Tuning a helical minibinder against a DUF721 protein

The target was a DUF721 domain-containing protein from Desulfurella, and the sequence used may represent just one domain of it. The binding site lay mostly on helices near the start of the chain, where leucine, isoleucine, valine and alanine side chains formed a nonpolar surface with polar and charged residues alongside.

Target sequence: MALVDISTATFDLLKDLGLERAVYIVKAKDIFRQLNFDENSVCVLNYKEGTLTLGVCNSIWHQEIENIKDIIIKKLNELSSDLKFDTIVVKEINL

Starting binder, an 86-residue minibinder: MSKKDRLKLEDKLYDKWEKELYKYLDKKGYSKKAKKIIKKAIKDEEKFLMGVLVEVVLEGRDDDEIDKIIKLIVKALIKAIEKAIS

The two are predicted to dock like this:
Amino acid sequence: MALVDISTATFDLLKDLGLERAVYIVKAKDIFRQLNFDENSVCVLNYKEGTLTLGVCNSIWHQEIENIKDIIIKKLNELSSDLKFDTIVVKEINL
Amino acid sequence: MSKKDRLKLEDKLYDKWEKELYKYLDKKGYSKKAKKIIKKAIKDEEKFLMGVLVEVVLEGRDDDEIDKIIKLIVKALIKAIEKAIS
Repeated sequence: MALVDISTATFDLLKDLGLERAVYIVKAKDIFRQLNFDENSVCVLNYKEGTLTLGVCNSIWHQEIENIKDIIIKKLNELSSDLKFDTIVVKEINL
Repeated sequence: MSKKDRLKLEDKLYDKWEKELYKYLDKKGYSKKAKKIIKKAIKDEEKFLMGVLVEVVLEGRDDDEIDKIIKLIVKALIKAIEKAIS
């Protein structure tokens, strides 16, 4: 059996249980992790319909992410097979 | 939620998941060798599922609901494997 069939069955159940949003958030986190940002400085807070919300630890990181948003979006779309990344929203939080 | 708190939650959820998984595999009559093969085959899916369960807890689902979700996912996962090998 192909692993794709197992993942499809699991995803269908999660969707039927109303958990599709949690699935997309986890997928977005896995893709973002591949960019190798310091997890103590930047993390994924949410993903919804092309919008990735990032939490940053301070105003320096806030500005840094704002400066390179388009590059991050391009890289995320190159890495992703099934999620689309259109926009990044940045929030300052305690990490 | 801190990284430490998130990891502790993930560990707790994995313990619940693993308990239900082996309970279901025993119910189905799988041998020790078969359980090991199944466990190895689902390793990546388990990692993904623990991430999902953490997010579900953060959405505010209670423990009873989480327990029901785990039982359903275990059943669906094993049924998918059984279909693949039949």

All the structures and outcomes described here came from model predictions, and none was measured in an experiment.

The starting binder met the target mainly through its second and third helices, which lay against the stretch from target Ile6 to Lys29. From the first helix, binder Lys3 formed a salt bridge with target Glu39. In each round, a script applied substitutions to the current lead, meaning the best design so far, and the variant was compared with that lead.

1. The first round combined E45S/E55D in helix 2. Binder Glu45 had hydrogen-bonded to target Ser7 and Thr10, while Glu55 had rested against target Ala22 and Ile25 and formed a salt bridge with Lys29. Predicted affinity decreased sharply, and the starting design remained the lead. The variant could not be placed on the target with confidence. The shorter side chains probably fell short of their partners, even though aspartate kept the negative charge, but the two effects could not be separated.

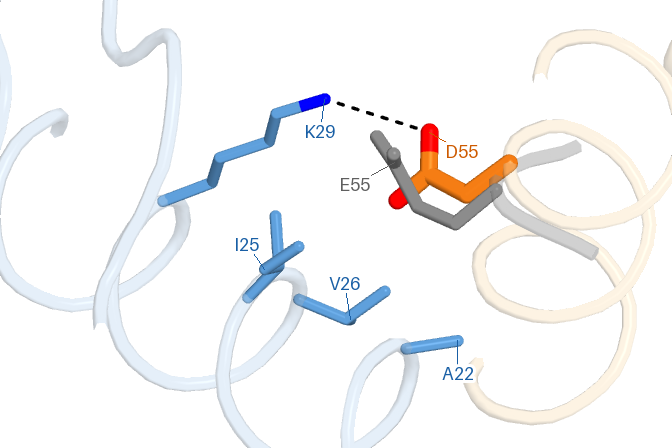
The E55D substitution, with the old side chain in gray, the new one in orange, and target Ala22, Ile25, Val26 and Lys29 in blue. The close-ups each come from a single predicted structure, whose polar contacts are dashed; the discussion ignores those that don't recur across predictions.

2. V56L lengthened a helix 2 valine that had touched target Leu19. Predicted affinity was about the same, so the substitution was not kept. Leucine reached target Ala22 as well as Leu19, and binder Leu72 and Ala76 picked up target Leu17 and Leu13, respectively. These additional contacts brought no evident advantage.

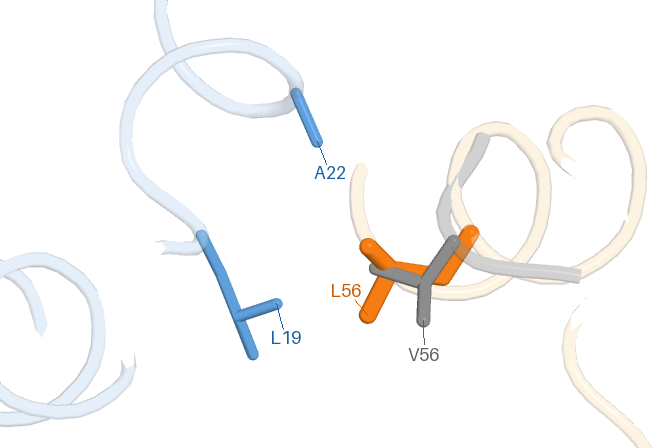
V56L beside target Leu19 and Ala22.

3. R61F replaced a loop arginine that had only grazed target Leu17, Gly18 and Leu19. The variant came out level in the prediction, and the current lead stayed. The phenylalanine settled against target Leu19, and binder Leu72 met target Leu17. A ring suited this nonpolar patch chemically, but perhaps buried too little surface from the loop to matter.

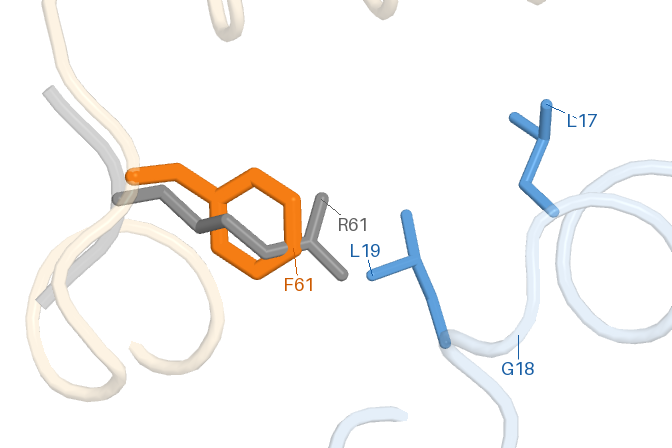
R61F with target Leu17, Gly18 and Leu19.

4. In helix 3, L77I changed the branching of a side chain that lay against target Ile6. It was predicted to be tolerated, without a gain, and was set aside. Isoleucine kept the Ile6 contact. Elsewhere, binder Glu45 reached target Ile6 while binder Ile73 lost target Leu14, suggesting a small rearrangement with little net effect.

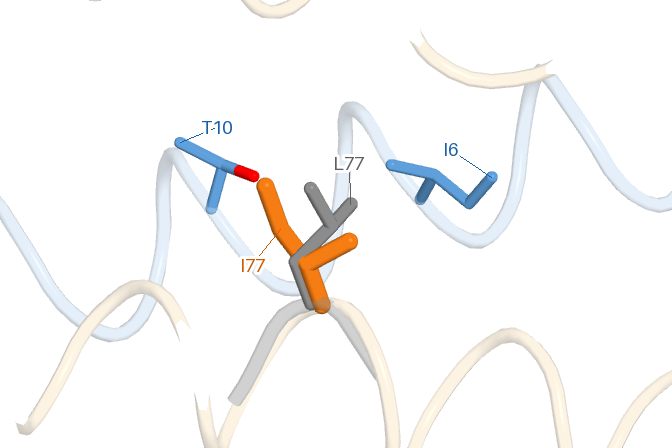
L77I near target Ile6 and Thr10.

5. V52G removed a helix 2 side chain that had nestled among target Leu14, Val23 and Val26. This variant was expected to be a much weaker binder and was dropped. No reliable bound arrangement emerged. Glycine probably left a hole in the middle of the nonpolar interface, and its flexibility may also have destabilized the helix.

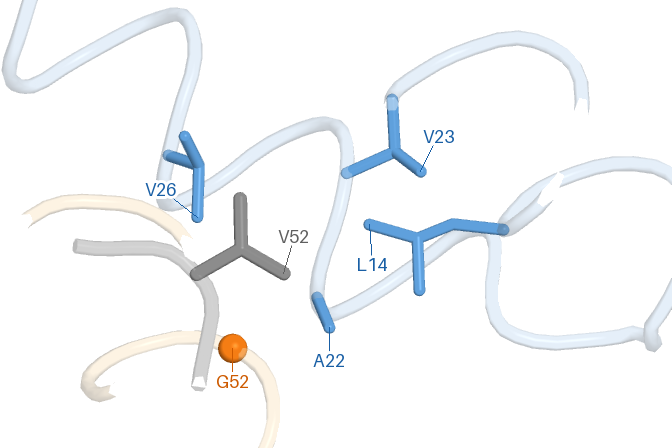
V52G facing target Leu14, Ala22, Val23 and Val26.

6. L49A/I73T altered two helices at once. Binder Leu49, in helix 2, had only brushed target Leu14, whereas Ile73, in helix 3, had packed against target Leu13 and Leu14. Predicted affinity was lower, and the pair was discarded. The variant's position on the target was uncertain. A smaller alanine and a more polar threonine plausibly covered the target's leucines less well, although either substitution could have been responsible.

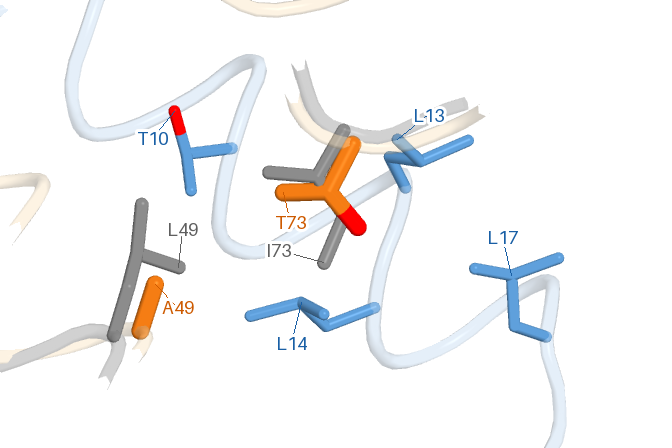
L49A/I73T with target Thr10, Leu13, Leu14 and Leu17.

7. A80Y put a large aromatic residue in helix 3, where alanine had touched target Ile6. Predicted affinity increased, and the variant became the current lead. Tyr80 lay against target Ala9. Binder Glu45 gained contact with target Ile6 and a hydrogen bond to the backbone of Ser7, binder Phe48 reached target Thr10, and binder Ile81 lost target Ile6. The benefit may have come from the ring covering more surface, from the neighbors settling differently, or from both.

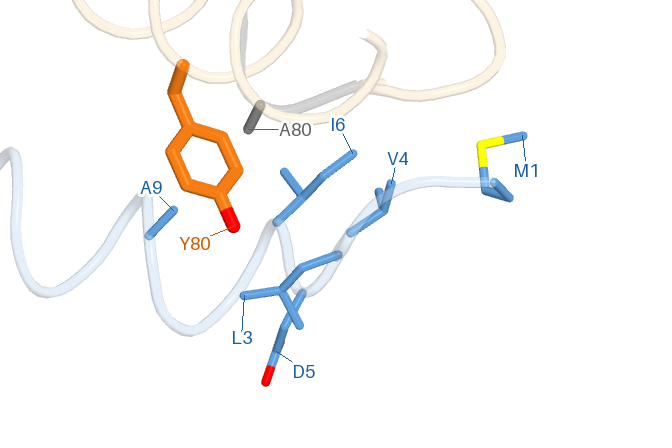
A80Y with target residues including Val4, Asp5, Ile6 and Ala9.

8. R6E reversed a charge in helix 1, where binder Arg6 had sat close to the likewise positive target Lys29. The variant came out ahead in the prediction, so R6E was carried forward with A80Y. The new glutamate formed a salt bridge with Lys29. The bridge from binder Lys3 to target Glu39, seen at the start, showed up again, while binder Glu45 lost its hydrogen bond to the target backbone. Turning a repulsion into an attraction was the likely source of the gain.

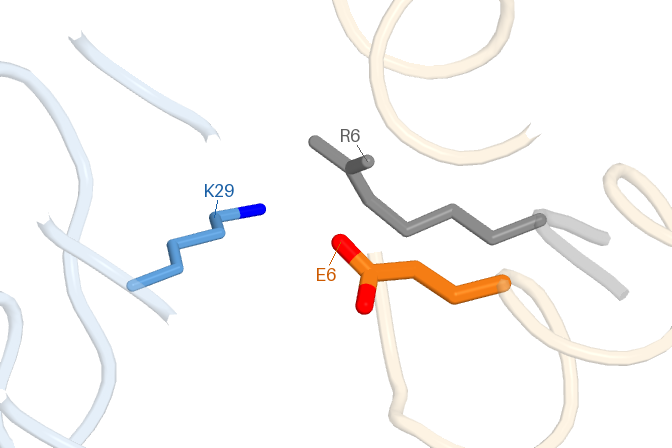
R6E next to target Lys29.

9. E55K/E59W replaced two helix 2 glutamates. Binder Glu55 had paired with target Lys29 and leaned on Ala22 and Ile25, and binder Glu59 had formed a salt bridge with target Arg21. The combination was predicted to be severely damaging and was rejected. The model gave no dependable placement for it. Lysine at position 55 would have faced a like charge, a plausible cause, but the bulky tryptophan may have contributed too.

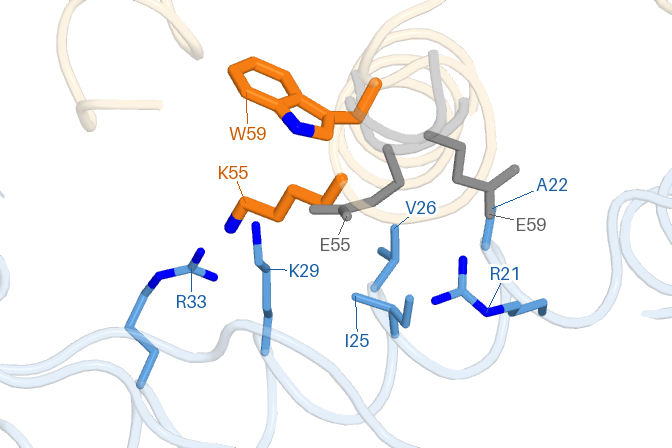
E55K/E59W overlaid on the earlier design's pose, with target residues including Arg21, Ala22, Ile25 and Lys29.

10. K33E reversed the charge of a helix 2 lysine that had no lasting contact with the target. Predicted affinity hardly moved, and the lead was unchanged. The glutamate found no partner either, so this position was probably too far from the target for its charge to count.

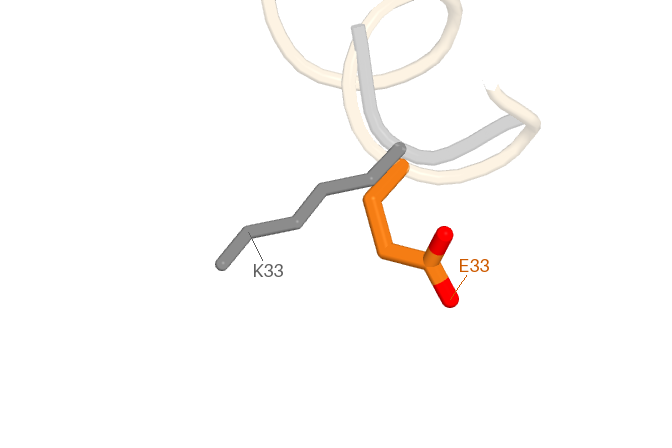
K33E, with no target residue close enough to draw.

11. V52I added one carbon to the binder valine seated among target Leu14, Val23 and Val26. The prediction put the variant on a par with the current lead, and valine stayed. Isoleucine preserved those contacts and added target Ala22. Taken with the glycine result, this suggested that the position needed a nonpolar side chain and that valine already filled it adequately.

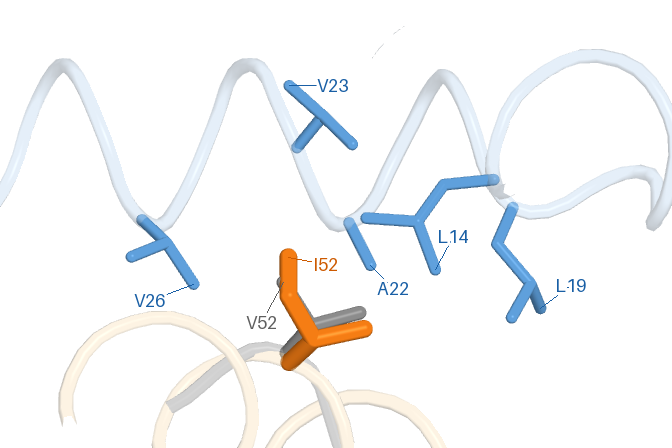
V52I among target Leu14, Leu19, Ala22, Val23 and Val26.

12. S2L changed a loop serine at the binder's N-terminus that had not steadily touched the target. The variant was expected to bind about as well as the lead and was not adopted. Leucine reached Leu95, the target's last residue. Chain ends tend to be mobile, which may be why a contact between them added so little.

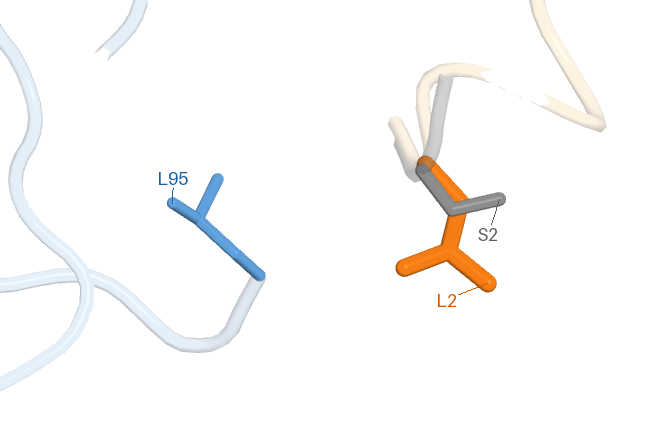
S2L beside target Leu95.

13. G51Q/E59M fell in helix 2, where Gly51 had scarcely reached target Val26 and Glu59 had held its salt bridge with target Arg21. The pair was predicted to be advantageous, and both substitutions joined the current lead. Gln51 packed against Val26, Met59 lay along target Arg21 and Ala22, and binder Glu55 added packing against target Lys29. Broader surface contact, perhaps helped by a steadier helix without glycine, seemed to outweigh the lost salt bridge. Neither substitution was tried alone, so neither could be given the credit.

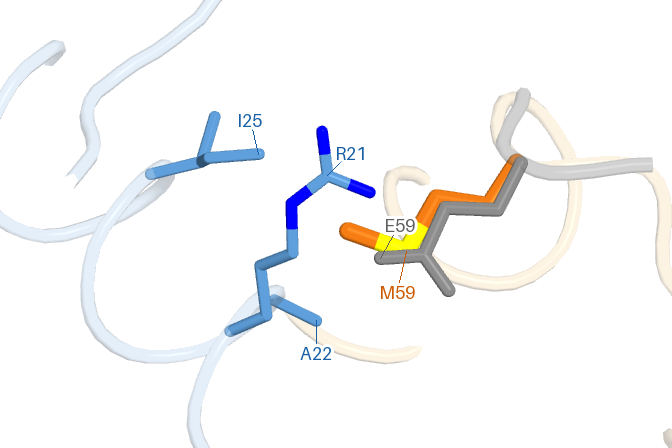
E59M with target Arg21, Ala22 and Ile25.

14. Both substitutions in I69L/A84K were in helix 3. Ile69 had rested on target Leu19, and Ala84 had lacked a consistent partner. Predicted affinity stayed roughly level, and neither was kept. Leu69 still touched Leu19, and Lys84 reached target Leu3. Binder Leu77 gained target Leu13 as binder Leu72 lost target Leu17, so the small changes may have offset one another.

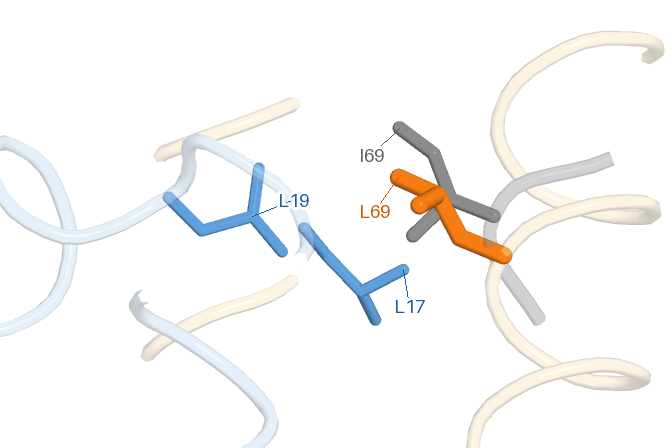
I69L near target Leu17 and Leu19.

15. Y24Q replaced a helix 1 tyrosine that stood clear of the interface. It proved neutral in the prediction, leaving the lead in place. Glutamine made no steady target contact either. Binder Glu55 lost its packing against target Lys29, which suggested that this particular contact contributed little on its own.

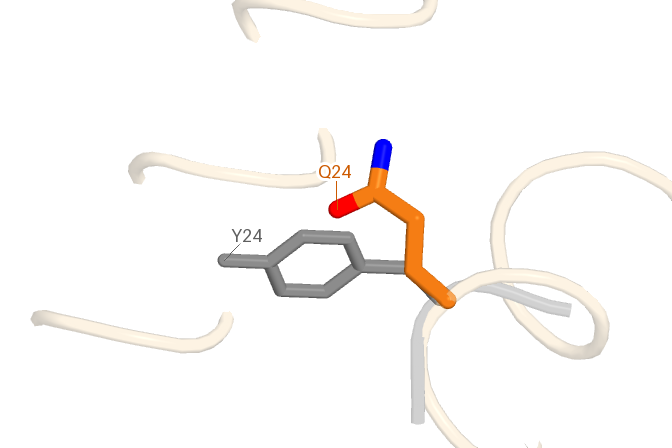
Y24Q, with no target residue within drawing range.

16. K39T/A84K paired a helix 2 substitution with another try of lysine at position 84. Neither Lys39 nor Ala84 had maintained contact with the target. The variant came out neither ahead nor behind in the prediction and was left aside. Thr39 stayed off the interface, while Lys84 this time touched target Val4. Binder Glu45 gained a hydrogen bond to target Thr10, and binder Leu77 met target Leu13. The lysine's change of partner between rounds hinted at a loose, peripheral contact.

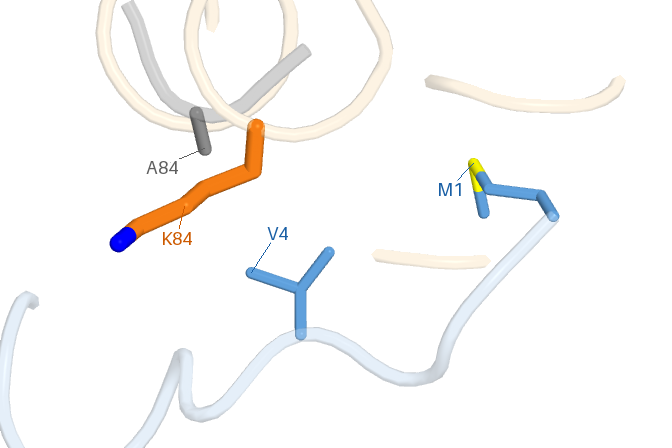
A84K with target Met1 and Val4.

17. I85L exchanged one nonpolar residue for another near the end of helix 3, where isoleucine had no regular target partner. Predicted affinity was essentially unchanged, and Ile85 remained. Leucine also made no stable contact, probably leaving the interface much as it had been.

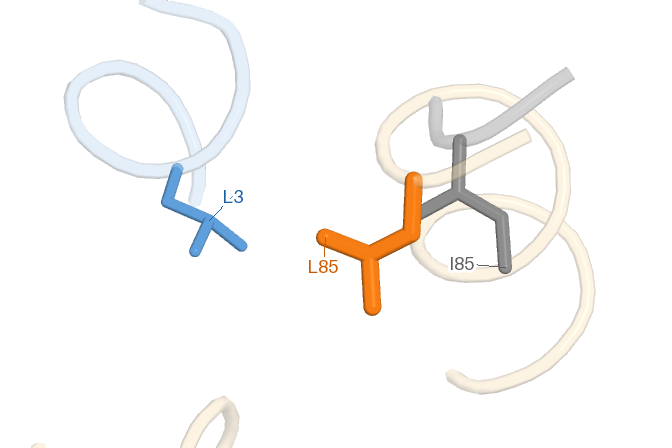
I85L with target Leu3.

18. E65Q removed the charge from a helix 3 glutamate that had not engaged the target. The substitution was predicted to be tolerated but offered no advantage, so the current lead stood. Gln65 also stayed out of contact. Binder Leu77 gained target Leu13 and binder Glu55 lost its packing against target Lys29, shifts that apparently mattered little.

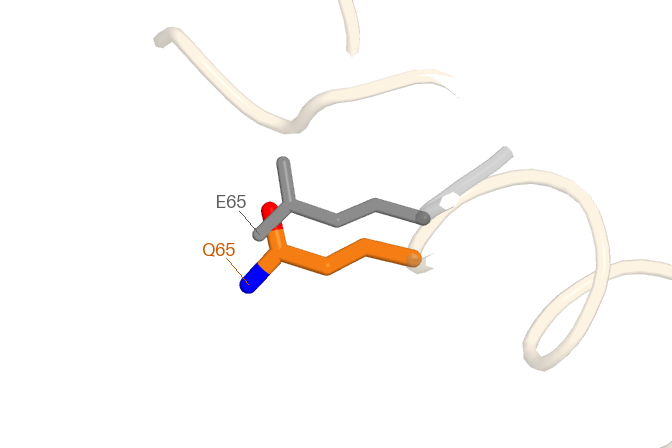
E65Q, with no target residue near enough to show.

The best design overall was the one from round 13, carrying R6E/G51Q/E59M/A80Y. It was expected to be a much stronger binder than the starting design, and its interface was predicted with confidence.

Final binder: MSKKDELKLEDKLYDKWEKELYKYLDKKGYSKKAKKIIKKAIKDEEKFLMQVLVEVVLMGRDDDEIDKIIKLIVKALIKYIEKAIS

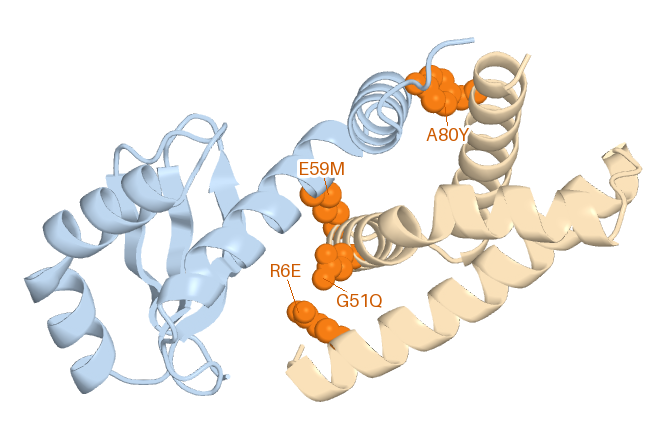
The whole final complex, with the target in pale blue, the binder in pale orange, and the side chains that differ from the start as orange spheres.

For this target, the predictions favored a well-filled nonpolar center. In the final design, binder Phe48, Leu49 and Val52 together covered target Thr10, Leu14, Val23 and Val26. From helix 3, Ile69, Leu72, Ile73 and Ala76 covered the target's cluster of Leu13, Leu14, Leu17 and Leu19. Valine or isoleucine suited position 52, and exchanges among similar nonpolar residues at 56, 69 and 77 made little predicted difference.

Around that center, the predictions favored matching charges and broader coverage. Glutamates at binder positions 6 and 55 both paired with target Lys29, and binder Lys3 paired with target Glu39. Toward the target's N-terminus, tyrosine was preferred to alanine at binder position 80, where it finished against target Val4 and Ala9. Nearby, binder Glu45 lay on target Ile6 and Ser7, and binder Ile81 again touched Ile6. Binder Gln51 and Met59 were favored as a pair, reaching target Val26, Arg21 and Ala22.

The predictions argued against glycine at position 52 and against three paired changes: shrinking Leu49 and Ile73, shortening Glu45 and Glu55, and combining lysine at 55 with tryptophan at 59. Substitutions away from the interface, and extra contacts from the loop or the chain ends, left predicted affinity about where it was, so a new contact alone was no reason to expect a stronger binder.